# Designing a minibinder against an Fe/B12 periplasmic-binding protein

The target was an Fe/B12 periplasmic-binding domain-containing protein from an Alphaproteobacteria bacterium, possibly a single domain of it.

Target sequence: MYFNKQTKIISLNATTFEEICSEIKMIGKEVNKIEVAERLIQVANNKKNNLIKKKFNKKLLLLEWIDPYFSPGHWIPEQIEMAGFQSVVGKKGEKSVELSAEKINELNPDYIGLICCGYNLEENKLFANKLYEDSRINNLDAIKNEQVFAFDSNSYFSRPSLRIMDGAEQLREAIIYSNKNNHCKRNY

Starting binder: MSRRERRRRRALLRFYFPVLRAILLDKDLDDDDDDDDSDERLSEGYDAELNFDPPSLIITRRRR

Computed backbone of the complex, before any changes:
Amino acid sequence: MYFNKQTKIISLNATTFEEICSEIKMIGKEVNKIEVAERLIQVANNKKNNLIKKKFNKKLLLLEWIDPYFSPGHWIPEQIEMAGFQSVVGKKGEKSVELSAEKINELNPDYIGLICCGYNLEENKLFANKLYEDSRINNLDAIKNEQVFAFDSNSYFSRPSLRIMDGAEQLREAIIYSNKNNHCKRNY
Amino acid sequence: MSRRERRRRRALLRFYFPVLRAILLDKDLDDDDDDDDSDERLSEGYDAELNFDPPSLIITRRRR
């Protein structure tokens, strides 16, 4: 006895770049298009391989929420490391972590990046005002010296996408190569 | 569910339907889908549904 259709179920559990690639391969296999899936993955791996050639020995704190403060988990620590920065909190594959103001002061990052979940670049730029106005942390050198940056979290950080390598590139371009589009001025 | 958690779940939804479509059509990823889709009829005879608990993508091939 035969059925009219075939149904496949793919578990979605990715928390790292490698696991994202594995899920994309599984999707490609189930629709008989694995070579297309592998081509998409190879583009991301080429970007990764170029990025990991440089390290800058600087501490970068990314914030995926600001009231309360959260540092990101899952694949985002990998993006920080691939960009050449030292990730100061969170490990790849682990959950996001709520941060107290006291903890942020202890971490004393060289740079702070805003990637609030599901928000774009301009929306994240507006959140920088809350950092500059937060008397609990605004004596940090990074904040006093306006080393605060914003990014399009929705497209490049918030979801398990091969675009996460583009996100890692943007961290480097904004912070090291001074792309002013991401820089957050006080009172923006 | 907190506001942060809701936005994270929406980001998940926006990823898997466009990925499946990009693979089927051999195209770059496209992120213009709305957040509140929970299923999608796809070209090439596939239907897809996103289940949230446990998180899974359900792909059904229609017979012609």

All structures and binding changes here were computed from modelled interfaces, and none was measured.

1. The R7M/L57A mutant was predicted to bind worse than the starting design, which remained the incumbent (the best design so far). It replaced a charged arginine in the binder's first helix with methionine and shortened a leucine in its second strand. Neither design could be placed reliably on the target, so contacts offered no explanation.

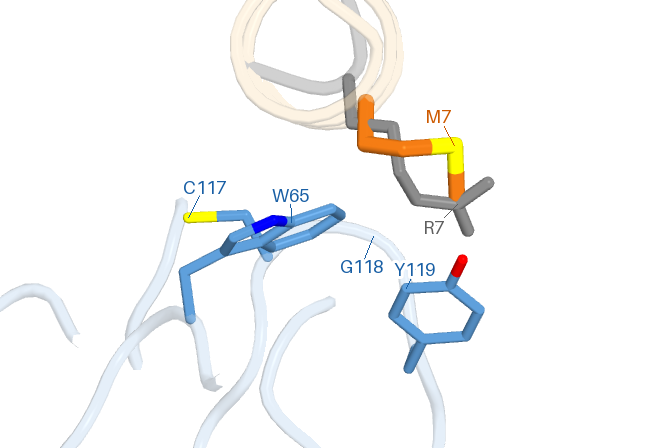
R7M near target Trp65, Cys117, Gly118 and Tyr119, with the old side chain gray, the new one orange and target residues blue, as in all close-ups. Throughout, dashed lines are the polar contacts of just the one model drawn; some don't hold up in repeat predictions, and the text doesn't count them.

2. With F15I/R61Y, recognition of the target was expected to deteriorate. The binder traded an aromatic ring for a branched side chain in its first helix, and a positive charge for a ring in its second strand. Again no dependable pose emerged to interpret, and both mutations were dropped.

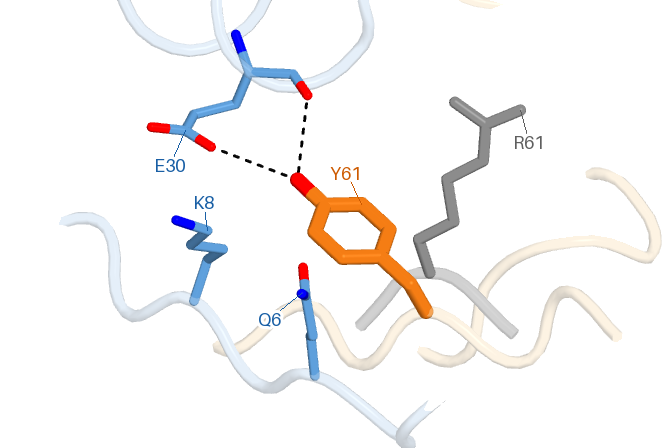
R61Y with target Gln6, Lys8 and Glu30.

3. Once R4A was made, the modelled interaction stayed about as strong as the incumbent's. The binder now had a definite placement, with Ala4 of its first helix resting against target Glu64 and Trp65. That brought no clear advantage, and Arg4 was kept.

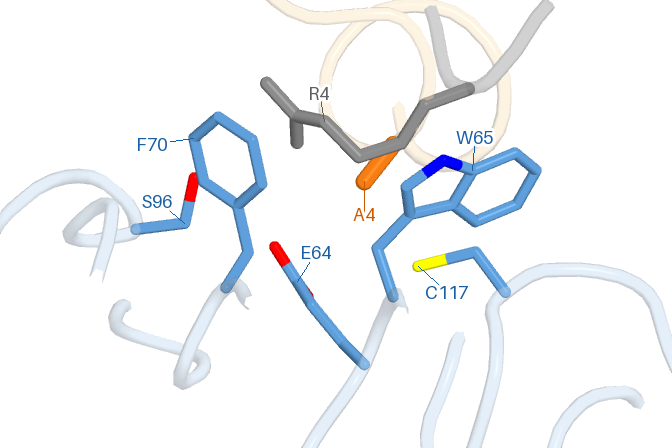
R4A with target Glu64, Trp65, Phe70, Ser96 and Cys117.

4. For R8Q/L12R, the computed call was better. Where the incumbent had no settled pose, binder Gln8 now hydrogen-bonded to target Glu64 and touched Cys117, while binder Arg12 lay against target Trp75 and Pro160. Glutamine offers hydrogen bonds without charge, and arginine's long, flat-ended side chain can lie along rings. Either may have helped seat the first helix, and the pair became the new incumbent.

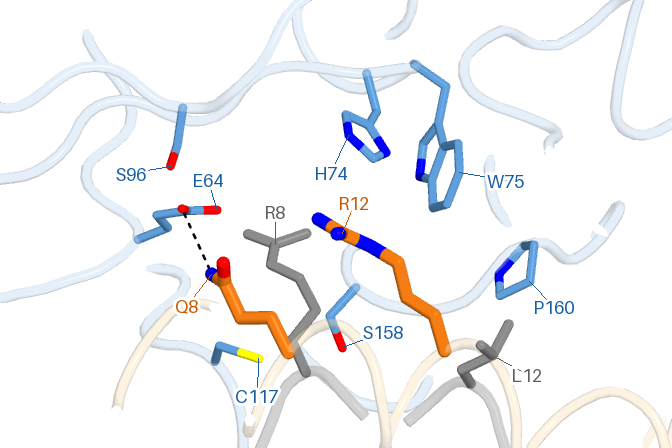
R8Q and L12R with target Glu64, His74, Trp75, Cys117 and Pro160.

5. With L57K/R63F in the sequence, predicted affinity was far lower, and the pose became uncertain. Binder Leu57 had paired its backbone with target Ile10, strand to strand, while its side chain nestled against target Leu12 and Ile27. Binder Arg63, in a loop, had made no lasting contact. A lysine charge on that hydrophobic patch was the likelier cause, and the mutant was discarded.

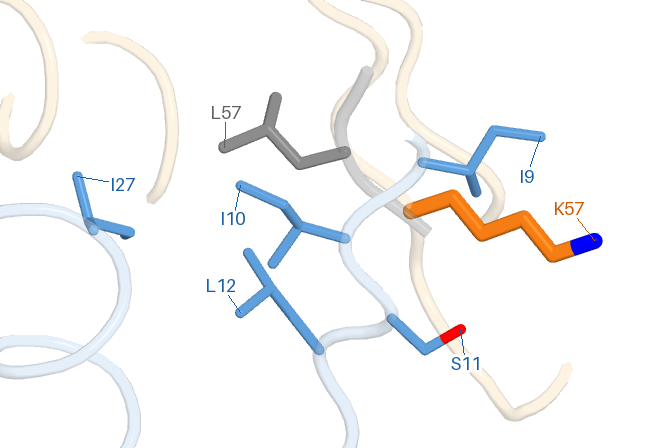
L57K with target Ile9, Ile10, Ser11, Leu12 and Ile27.

6. The L20E mutant was predicted to bind worse. Leu20, in the binder's first helix, had covered Ile27 and Val31 on a target helix, and with glutamate no reliable pose remained. This single mutation suggested that the position needed a nonpolar side chain, since a carboxylate gives up water to sit on such a surface and gets little back. Leu20 stayed.

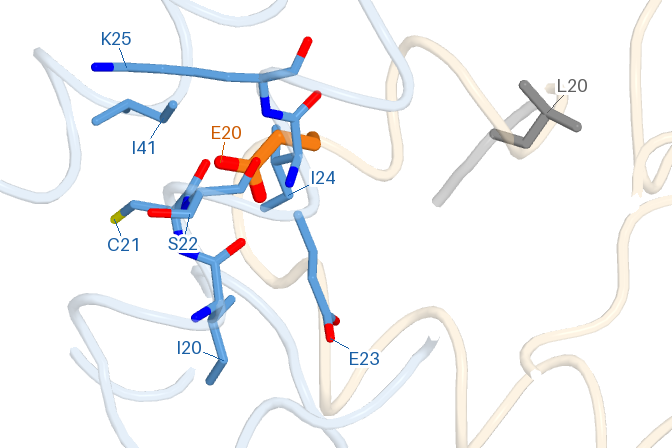
L20E, laid onto the earlier design's pose, with target Ile20, Glu23, Ile24 and Lys25.

7. With L20M/D31E, recognition was expected to improve. Binder Met20 kept the contact with target Ile27 but left Val31. In the binder's second helix, Asp31 had formed a salt bridge with target Arg163, whereas Glu31 only grazed it. Binder Tyr16 also lost its packing on target Ile27, and binder Leu29 its packing on Arg163. These losses did not explain the gain, although methionine did keep position 20 hydrophobic. Both mutations entered the incumbent.

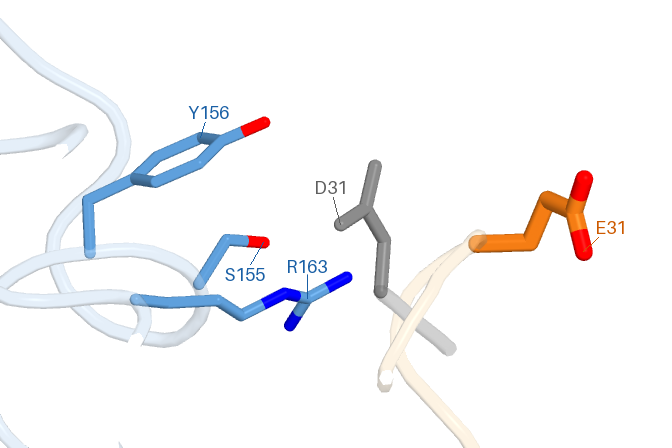
D31E with target Ser155, Tyr156 and Arg163.

8. Once L24Y/P55M was made, the modelled interaction was severely undermined, with no trustworthy pose. Leu24, in the binder's first helix, had leaned on target Val31. Pro55, in the loop before the binder's second strand, had met target Leu12 through both packing and a backbone hydrogen bond. Tyrosine may have been too bulky, or methionine too flexible to hold the loop, and neither was kept.

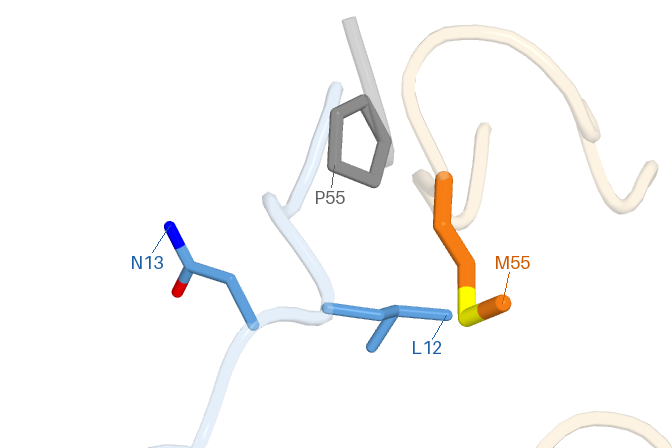
P55M with target Leu12 and Asn13.

9. For F15Y/D36G, the computed call was worse. Binder Phe15 had rested on target Arg159 and Ser161, and Tyr15 reached Arg163 as well. Binder Arg7 also gained hydrogen bonds to the backbone of target Cys117 and Gly118, while loop position 36 made no persistent contact in either form. The added contacts did not account for the decline, though glycine may have loosened the loop. The incumbent stood.

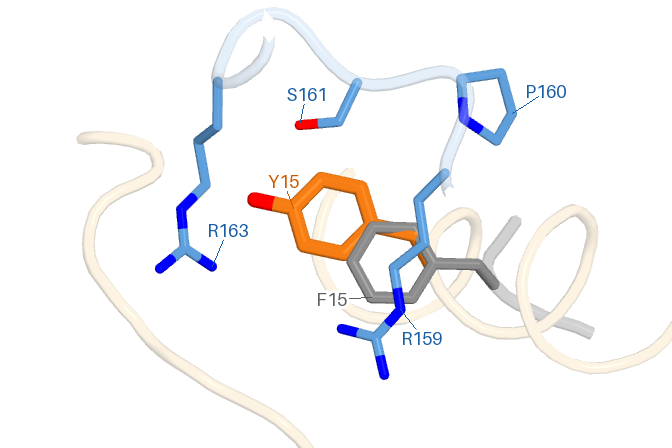
F15Y with target Arg159, Pro160, Ser161 and Arg163.

10. With V19A/L57V in the sequence, predicted affinity was far lower, and the binder lost its defined placement. Val19, in its first helix, had only brushed target Ile24, Ile27 and Pro160, whereas Leu57 had anchored its strand on target Leu12 and Ile27. Valine suits strands but is shorter than leucine and may have fallen short of that patch. Alanine also removed nonpolar bulk, so either could have contributed. Both were rejected.

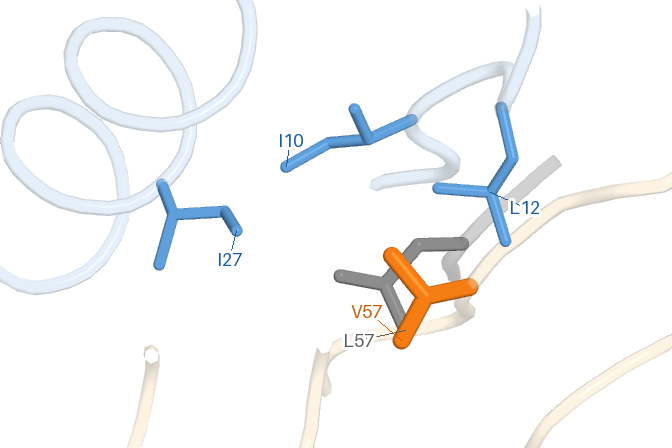
L57V with target Ile10, Leu12 and Ile27.

11. The D33E/P55A mutant was predicted to bind worse and was set aside. Position 33, in the binder's second helix, stayed out of steady contact, and binder Ala55 retained proline's hydrogen bond and packing with target Leu12. Binder Tyr16 lost its packing on target Glu23, while binder Arg7 gained bonds to the backbone of target Cys117 and Gly118. Proline's rigidity may have mattered in a way that contacts alone did not show.

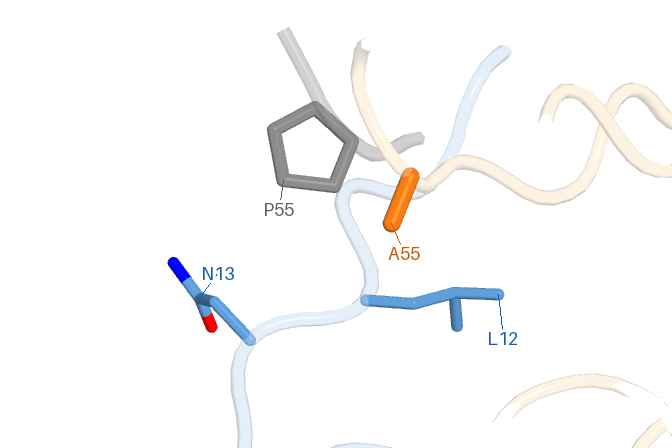
P55A with target Leu12 and Asn13.

12. With L29E/T60S, recognition was expected to deteriorate. Binder Leu29, in a loop, had skimmed target Ser161 and Arg163, and Glu29 hydrogen-bonded to the former and packed against the latter. On the binder's second strand, Ser60 lost threonine's hydrogen bond to target Thr7 and touched Lys5 instead. That loss may have outweighed the new contacts, which again included binder Arg7 reaching target Cys117 and Gly118. The incumbent was unchanged.

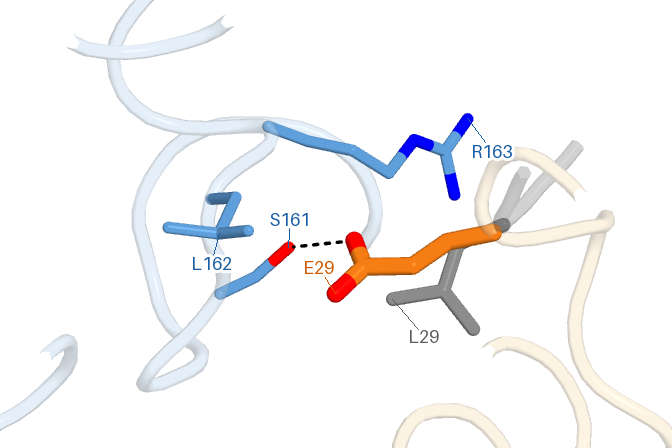
L29E with target Ser161, Leu162 and Arg163.

13. Once R12M/P55A was made, the modelled interaction was weakened. Binder Arg12 had been lying against target Pro160, and Met12 touched both Pro160 and Trp75, but without arginine's charge or hydrogen-bond donors. Binder Ala55 again preserved the contacts with target Leu12. Its presence in another weaker mutant cast suspicion on the loss of proline, without isolating it. Arg12 and Pro55 were retained.

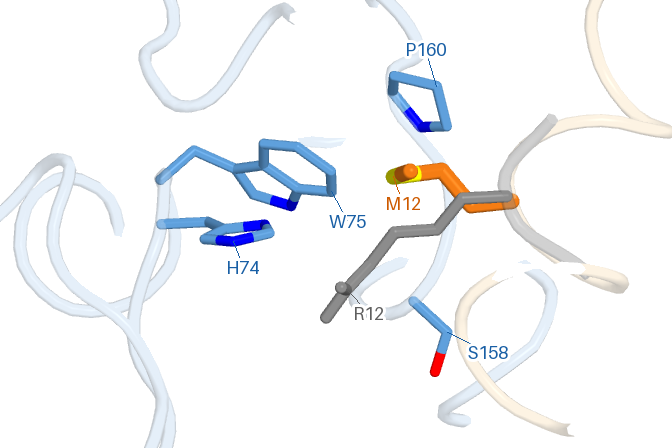
R12M with target His74, Trp75, Ser158 and Pro160.

14. For S56Q/R61P, both in the binder's second strand, the computed call was better. Ser56 had scarcely reached the target strand, whereas the longer Gln56 packed against target Ile9. Pro61 exchanged arginine's backbone hydrogen bond with target Gln6 for packing on that residue. Farther away, binder Leu29 returned to target Arg163, and binder Asp34 gained packing on target Ser155 and a hydrogen bond, involving backbone, with Arg159. The gain may thus have reflected better seating of the whole binder. This mutant became the incumbent.

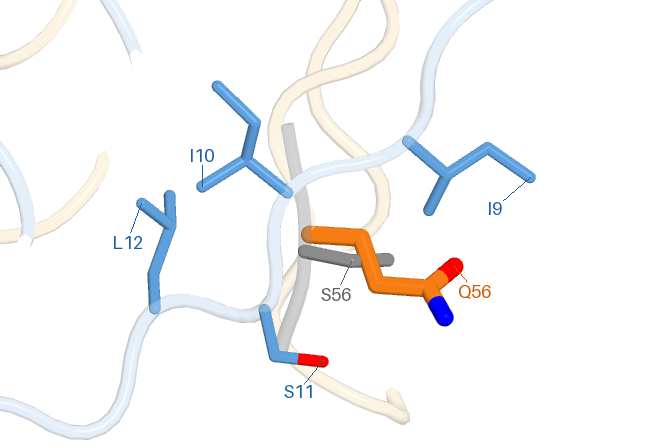
S56Q with target Ile9, Ile10, Ser11 and Leu12.

15. With D34I/P55R in the sequence, predicted affinity was far lower. Asp34, in the binder's second helix, had hydrogen-bonded to target Ser155 and formed salt bridges with Arg159 and Arg163. Ile34 merely touched Arg163. Binder Arg55 kept the backbone bond to target Leu12 but lost proline's packing. Removing an acid from between arginines plausibly cost much, and new contacts from binder Arg7 did not compensate. Neither mutation was adopted.

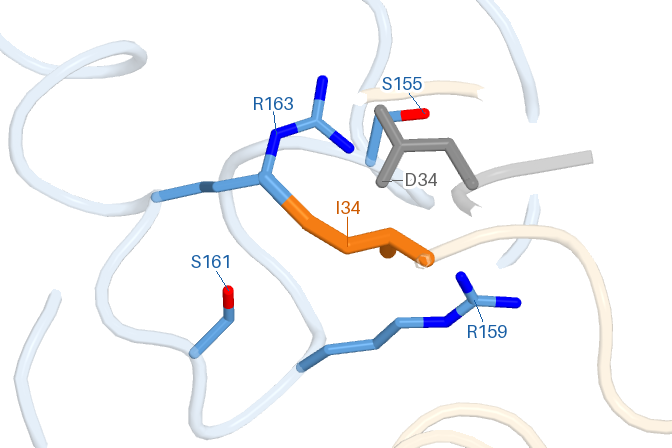
D34I, with the old binder laid onto the new pose, beside target Ser155, Arg159, Ser161 and Arg163.

16. The D34G/I59T mutant was predicted to bind far worse and had no dependable pose. Glycine removed the same binder carboxylate and also tends to destabilize helices. Binder Ile59 had paired its backbone with target Lys8 and packed against Val31, a surface less suited to the smaller, polar threonine. Both the charged and the hydrophobic parts of the interface were probably harmed, and the incumbent stood.

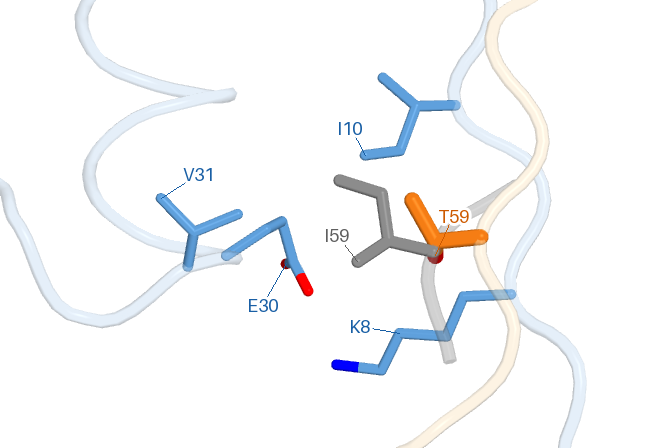
I59T with target Lys8, Ile10, Glu30 and Val31.

17. With A11D, recognition was expected to improve. Ala11, in the binder's first helix, had made no regular contact, whereas Asp11 formed a salt bridge with target Arg159. Because the mutation came alone, the gain could be assigned to it, most likely through charge complementarity. It was carried into the incumbent.

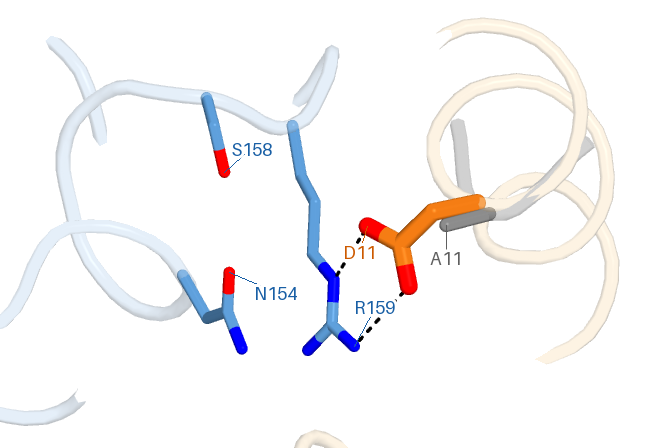
A11D with target Asn154, Ser158 and Arg159.

18. Once Y16F/M20L was made, the modelled interaction was greatly undermined. Binder Phe16 still packed on target Leu12 and Pro160 and reached Ile27, but it lost tyrosine's hydrogen bond and packing with Glu23. Binder Leu20 shifted the contact at its position from target Ile27 to Val31. Binder Asp34 lost some of its hold on target Ser155 and Arg159, while binder Arg12 and Glu31 gained hydrogen bonds elsewhere. Leucine had served in an earlier incumbent, so the missing hydroxyl was a reasonable suspect, though unproven. Both mutations were discarded.

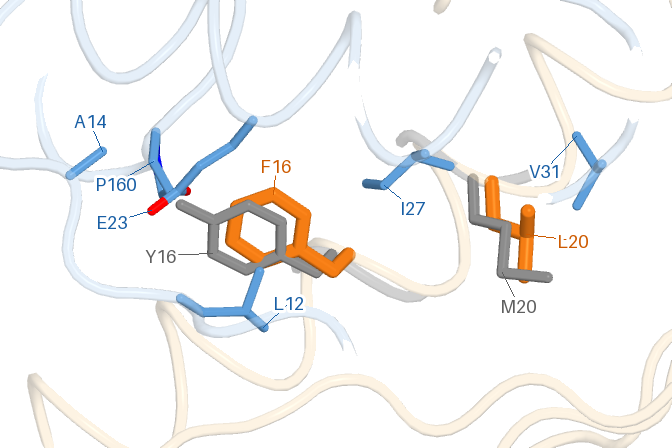
Y16F and M20L with target Leu12, Glu23, Ile27, Val31 and Pro160.

The best design overall was mutant 17, carrying R8Q/A11D/L12R/L20M/D31E/S56Q/R61P. It had a confidently modelled interface and was predicted to bind far better than the start.

Final binder: MSRRERRQRRDRLRFYFPVMRAILLDKDLDEDDDDDDSDERLSEGYDAELNFDPPQLIITPRRR

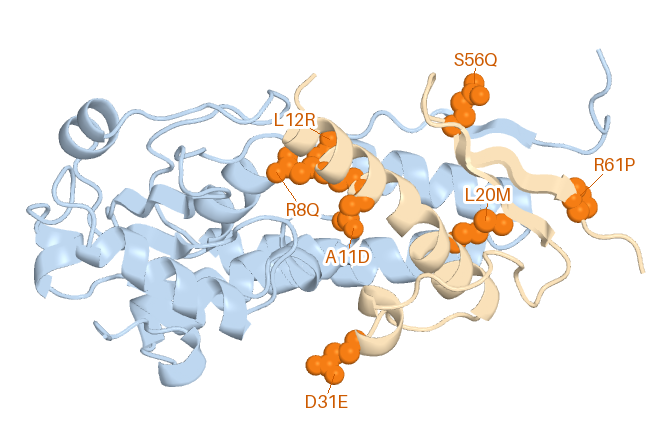
The final complex, with the target pale blue, the binder pale orange and side chains that differ from the start as orange spheres.

The predictions favored a binder that extended the target's strand, with the backbones of binder Pro55, Leu57 and Ile59 bonded to target Leu12, Ile10 and Lys8. Next to it, the hydrophobic surface of target Leu12, Ile27 and Val31 called for substantial nonpolar side chains, supplied by binder Met20, Ile23, Leu24, Leu57 and Ile59. Binder Tyr16 combined ring packing with a hydrogen bond to target Glu23.

They also favored acids facing the target's arginines: binder Asp11 at Arg159, and Asp34 at both Arg159 and Arg163. Along the binder's first helix, the final model paired Arg4 with target Glu64, set Gln8 against Cys117, and placed Arg12 against His74, Trp75 and Pro160.

The predictions disfavored charge on the hydrophobic surface, most clearly glutamate at binder position 20. Mutants that replaced binder Tyr16, Asp34, Pro55 or Leu57 all fared worse too, although each carried a second mutation. Extra contacts alone were a poor guide, since those gained by binder Arg7 repeatedly accompanied weaker predicted binding.